# Minibinder substitutions against an archaeal phosphotransfer protein

A histidine, the amino acid that gives this protein family its name, lies in the binding site close to a lysine and a tyrosine. The target is a putative histidine-containing phosphotransfer protein from Archaea, and the binder is a 66-residue minibinder with three helices. All structures and binding changes here are computed predictions, not observations.

Target sequence: MTEGYEVSGNALDRSVLASLRELQDDGDPDIVAEVGGLFLEHSPQKIAAILKAVENGDAKELQTAAHSLKSSSAYVGAMRLSELSRELEIMGRSQVMDGAEEKAEKLNREYKQVMMELDAEIQRSN

Starting design: SNLPPEVYRDFRRRLSGVLENGPNFFPEDPEEKAALSPEEKAAYLQAFLAWFREAVRRVLEIARAQ

Each mutant is built on the best design so far and compared with it. Substitutions always refer to the binder.

## Helices 1 and 3

Phe52Met changes a helix 3 ring that rests against target Leu20 and Tyr75. Against the starting design, the mutant is predicted to be about equivalent, and it is not kept. Methionine reaches both residues and also target Val16, suggesting that a flexible hydrophobic chain can stand in for the ring.

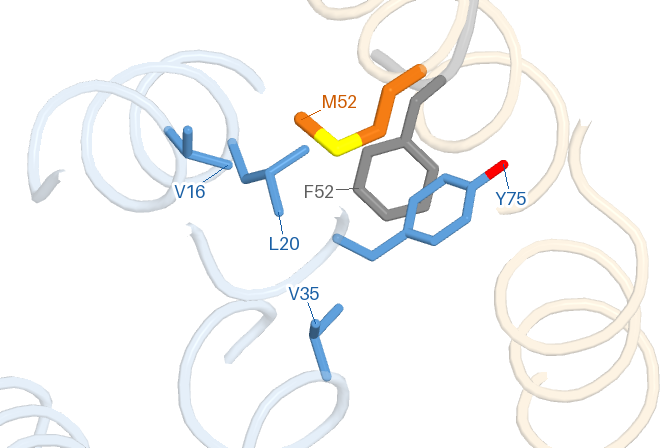
Phe52Met beside target Val16, Leu20, Val35 and Tyr75, with the old side chain gray, the new one orange and target residues blue. Only one of the repeated predictions is pictured each time, with dashes for its possible hydrogen bonds; a bond that most other predictions lack is treated as absent in the text.

Ser16Asp replaces a helix 1 serine that touches target Leu38. The modelled interface is plausibly more stable, and the mutant becomes the best design so far. Aspartate keeps that contact and hydrogen bonds to target His42, while binder Asn24 gains a hydrogen bond to target Lys70 and binder Phe26 meets target Arg86. The benefit in this background could come from the local bond or from those loop contacts.

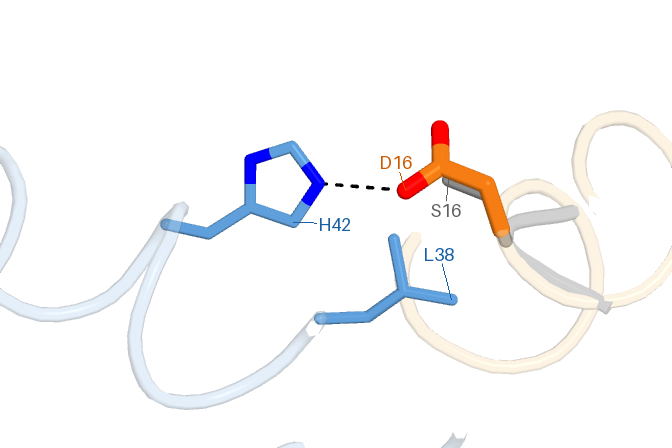
Ser16Asp with target Leu38 and His42.

Phe11Gln alters a helix 1 residue lying against target Pro29, Ile31 and Glu34. Its predicted affinity comes out far behind the best design so far, so phenylalanine stays. Glutamine touches only the proline. Binder Leu3 also loses target Pro29, and binder Leu15 loses target Glu34 and Val35. The ring probably supports a hydrophobic cluster that a polar amide cannot hold together.

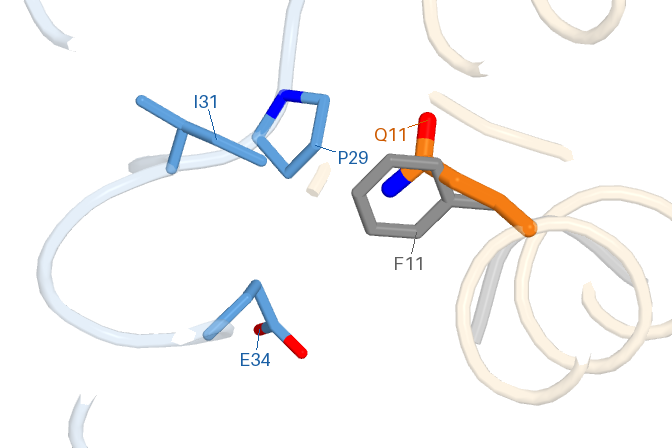
Phe11Gln with target Pro29, Ile31 and Glu34.

Glu20Gln neutralizes a helix 1 glutamate that touches target His42 and forms a salt bridge with target Lys46. The computed binding call is essentially no change, and glutamate stays. Glutamine finds no lasting partner, and binder Glu28 loses its salt bridge to target Arg93. These ion pairs may contribute little, as is common where water competes for the charges.

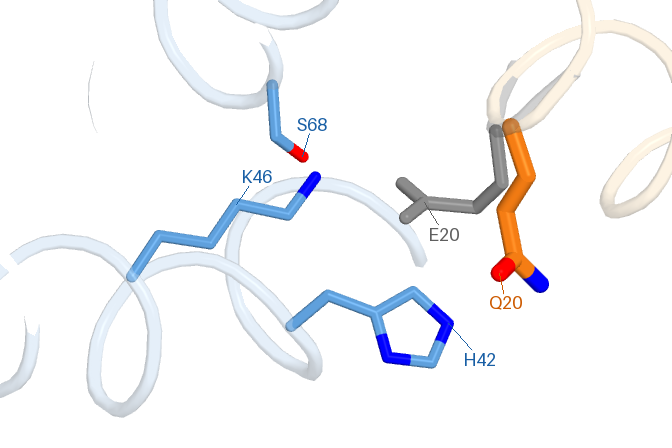
Glu20Gln with target His42, Lys46 and Ser68.

Arg57Asn shortens a helix 3 side chain that leans on target Leu23. The predicted outcome for engagement of the target is about the same, so the substitution is set aside. Asparagine still reaches the leucine, which suggests that this contact needs neither the length nor the charge of arginine.

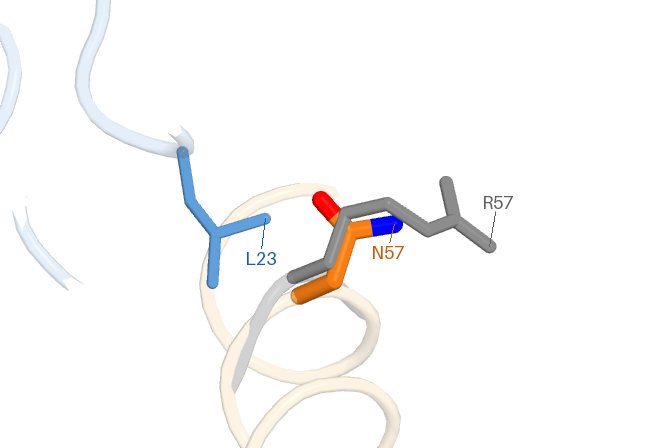
Arg57Asn with target Leu23.

## The loops and the early part of helix 3

Asn24Asp adds a charge to the loop after helix 1, where asparagine touches target His67 and hydrogen bonds to target Lys70. The model expects binding to rise, and the substitution is carried forward. Aspartate stays against the histidine and forms a salt bridge with the lysine. That attraction, gained with little change in shape, probably outweighs repulsion from nearby target Glu89. Binder Lys41 also comes into contact with target Arg86.

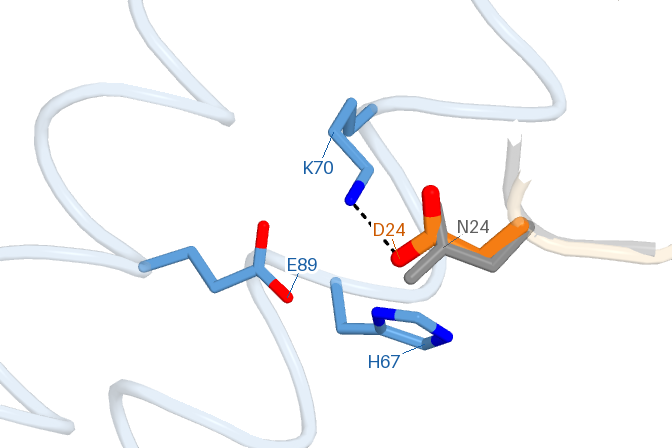
Asn24Asp with target His67, Lys70 and Glu89.

Phe26Glu+Phe48Asn replaces a loop ring lying against target Lys70 and Arg86 and a helix 3 ring lying against target Tyr75. The mutant is predicted to be better than the best design so far, and both substitutions are kept. Binder Glu26 forms salt bridges with both basic residues, whereas Asn48 only grazes the tyrosine and binder Trp51 loses contact with it. Matching an acid to the positive patch is a plausible explanation, but neither substitution can be credited alone.

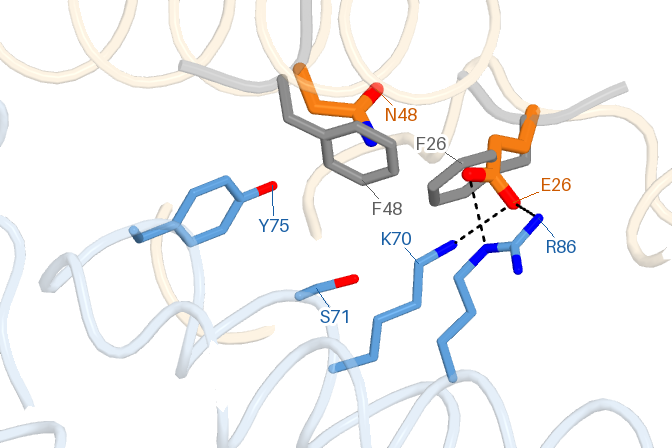
Phe26Glu+Phe48Asn with target Lys70, Ser71, Tyr75 and Arg86.

Leu3Val+Lys41Asp changes an N-terminal leucine that touches target Pro29 and a helix 3 lysine that pairs with target Glu83 while lying against target Arg86. The modelled interface is plausibly less stable, and both substitutions are dropped. Aspartate bridges to the arginine in place of the glutamate. Valine hardly reaches target Gly27 and Pro29, and binder Asn2 loses its backbone hydrogen bond to that glycine. A looser N terminus, the switch of partners or both could be responsible.

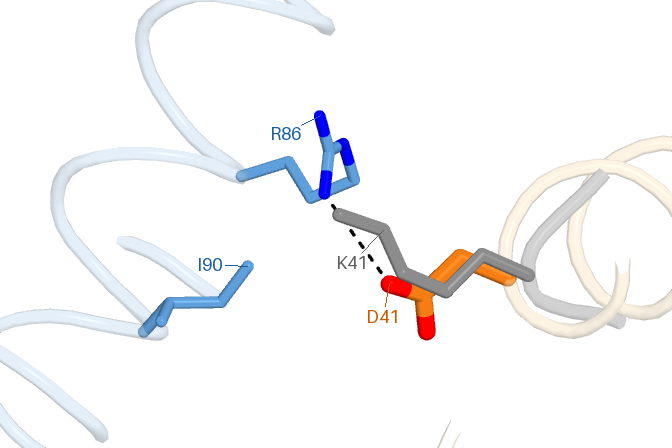
Lys41Asp with target Arg86 and Ile90, the old binder overlaid on the new pose.

## Polar contacts around target His42 and Glu83

Glu20Gln returns on the updated design, where glutamate again touches target His42 and pairs with target Lys46. Predicted affinity comes out roughly even, and glutamate is retained. This time glutamine hydrogen bonds to both residues. Since the outcome is similar with or without these bonds, the position seems to have little influence.

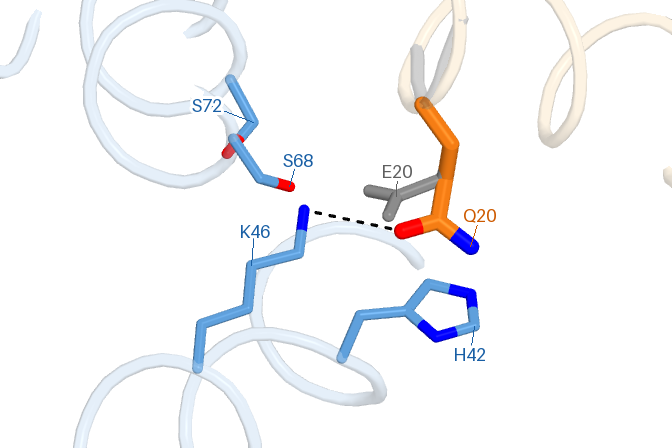
Glu20Gln with target His42, Lys46, Ser68 and Ser72.

Lys41Arg exchanges the basic residue that bridges to target Glu83 and rests against target Arg86. The computed binding call is no real change, so lysine stays. Arginine reproduces both the salt bridge and the close approach of like charges, which may explain the tie. Binder Glu26 loses its bridge to target Lys70 without an evident cost.

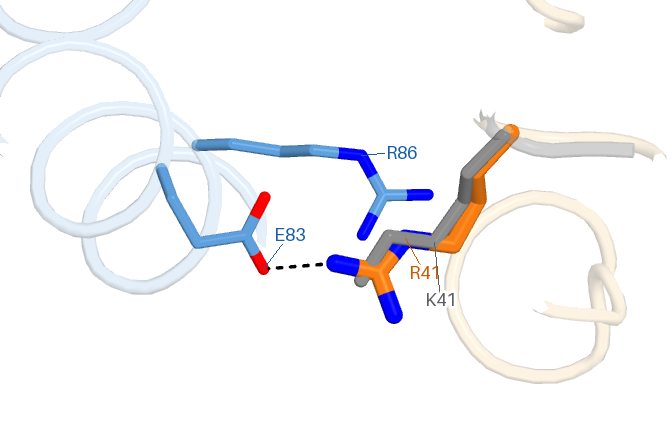
Lys41Arg with target Glu83 and Arg86.

Asp16Ser restores the starting residue where aspartate touches target Leu38 and hydrogen bonds to target His42. The predicted outcome for engagement is about unchanged, and aspartate remains. Serine keeps only the leucine contact, but binder Glu20 now hydrogen bonds to the histidine. This neighbor may compensate, and the earlier advantage of aspartate appears to depend on the rest of the design.

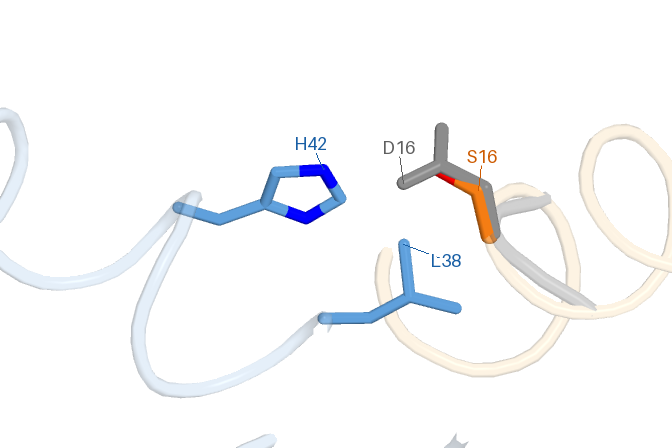
Asp16Ser with target Leu38 and His42.

## The hydrophobic surface around target Tyr75

Phe52Met is repeated with the ring now contacting target Leu20, Val35 and Tyr75. The model expects binding to hold, and phenylalanine is retained. Methionine keeps the leucine and tyrosine, while binder Leu19 picks up the valine and gives up target Phe39 and Ser72. Again, hydrophobic bulk seems sufficient without an aromatic ring.

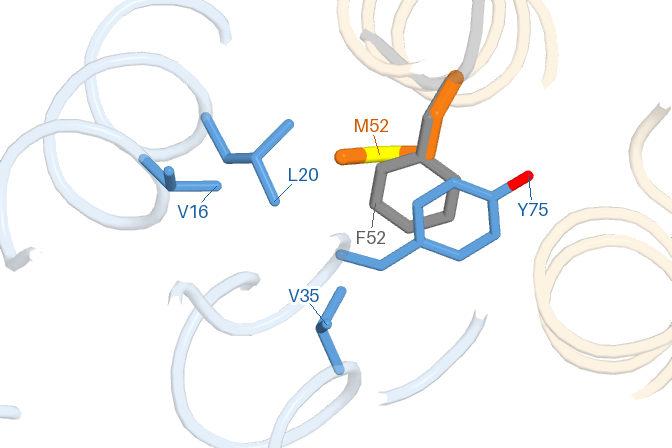
Phe52Met with target Val16, Leu20, Val35 and Tyr75.

Leu19Lys+Lys41Leu changes a helix 1 leucine set among target Leu38, Phe39, Ser72 and Tyr75, along with the lysine paired with target Glu83. The mutant is predicted to be worse than the best design so far and is dropped. Binder Lys19 lies against target Val35, Leu38 and Phe39, while Leu41 touches target Arg86 and has no salt bridge. Placing a charge among nonpolar groups is probably costly, but the lost ion pair may matter too.

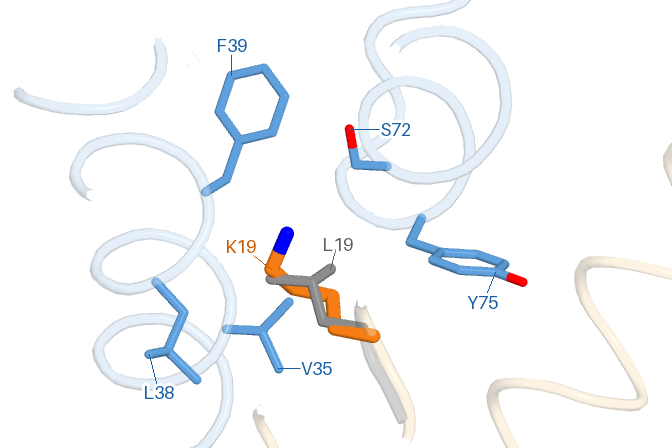
Leu19Lys with target Val35, Leu38, Phe39, Ser72 and Tyr75.

Leu19Ala+Glu20Gln trims that same leucine and neutralizes the glutamate next to target His42 and Lys46. The modelled interface is plausibly as stable as before, and neither substitution is kept. Alanine just brushes target Tyr75, and glutamine touches the histidine and hydrogen bonds to the lysine. The contacts do not explain why so much packing can go at so little cost.

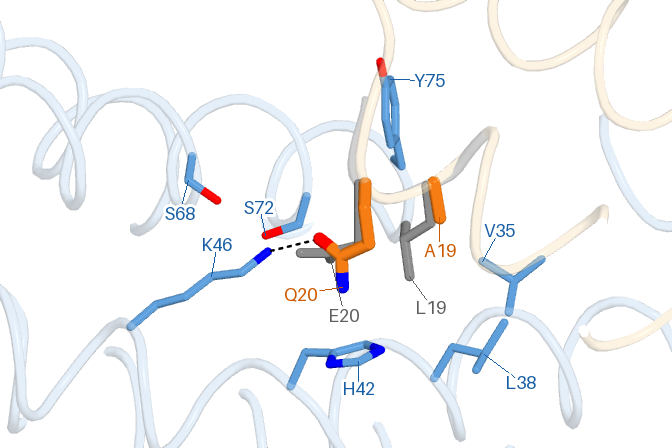
Leu19Ala+Glu20Gln with target Val35, Leu38, His42, Lys46, Ser68, Ser72 and Tyr75.

## The surface around target Arg86 and Arg93

Glu26Lys reverses the charge of the loop residue bridging target Lys70 and Arg86. Predicted affinity comes out behind the best design so far, so glutamate stays. Both salt bridges disappear, and the new lysine sits near target Lys70. Binder Pro30 also loses target Ser94, and binder Lys33 loses a backbone hydrogen bond with target Arg86. The likely cause is attraction turning into repulsion at a basic patch.

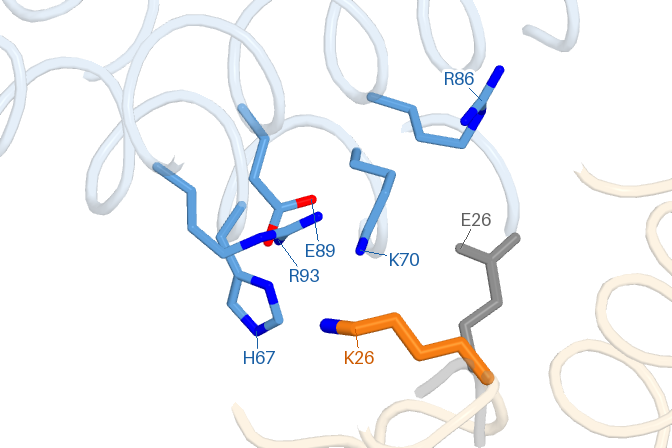
Glu26Lys with target His67, Lys70, Arg86, Glu89 and Arg93.

Pro30Phe replaces a helix 2 proline that rests against target Arg93 and Ser94. The computed binding call is a loss, and proline stays. Phenylalanine makes only glancing contact with target Ile90, and the backbone hydrogen bond between binder Lys33 and target Arg86 is again absent. The compact, rigid proline may position this helix in a way the larger ring cannot.

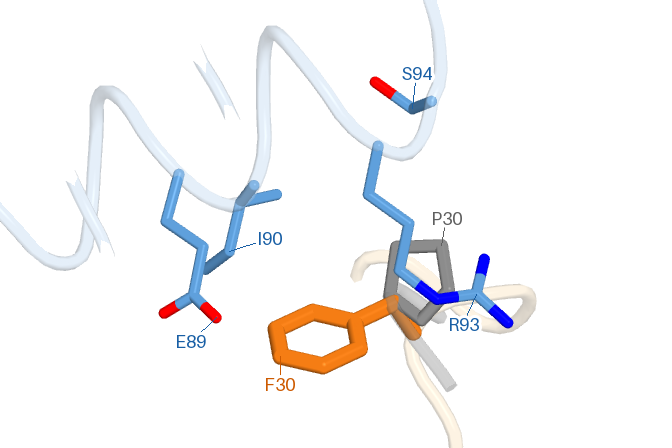
Pro30Phe with target Glu89, Ile90, Arg93 and Ser94.

## Helix 1 beside target Leu38

Leu19Ile moves the branch point of the side chain that contacts target Leu38, Phe39, Ser72 and Tyr75. The predicted outcome for engagement is little or no change, and leucine is retained. Isoleucine settles against target Val35 and Leu38, while binder Leu15 and Leu60 lose target Ile31. Together with the alanine mutant, this suggests that the position accepts nonpolar residues of varied shape.

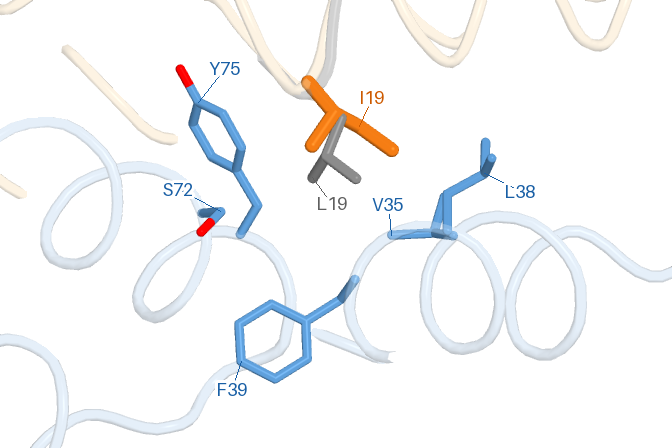
Leu19Ile with target Val35, Leu38, Phe39, Ser72 and Tyr75.

## The whole interface

The best design overall carries Ser16Asp+Asn24Asp+Phe26Glu+Phe48Asn. It is predicted to bind far better than the starting design, and its interface is modelled with confidence.

Final design: SNLPPEVYRDFRRRLDGVLENGPDFEPEDPEEKAALSPEEKAAYLQANLAWFREAVRRVLEIARAQ

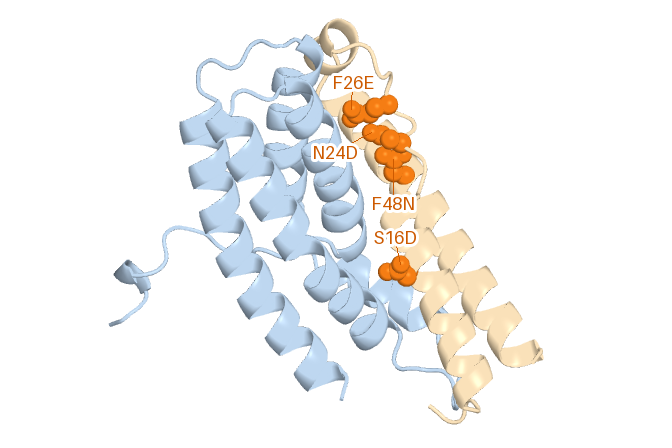
The final complex, with the target pale blue, the binder pale orange and side chains that differ from the start as orange spheres.

The predictions favor a binder that combines a hydrophobic anchor with an acidic loop. Binder Phe11, against target Pro29, Ile31 and Glu34, is the clearest anchor. In the loop, aspartate at 24 and glutamate at 26 complement the patch formed by target Lys70 and Arg86, although the gain with Glu26 comes jointly with Asn48. Proline is preferred to phenylalanine at 30. A basic residue at 41, facing target Glu83, is the cautious choice, since both mutants that remove it fare worse, though each has a second substitution.

Other binder positions appear more forgiving: phenylalanine or methionine at 52, leucine, isoleucine or alanine (tried with Gln20) at 19, glutamate or glutamine at 20, and arginine or asparagine at 57. Aspartate at 16 helps the starting design but ties with serine in the final one. Binder Leu15, Val56 and Leu60 add hydrophobic packing, and Arg53 and Arg64 pair with target acids, but none of these is varied.

The predictions argue most strongly against trading the ring at binder position 11 for a polar amide, and also against a positive charge at 26 or a bulky ring at 30. With less certainty, they disfavor a lysine at 19 and a shorter side chain at 3.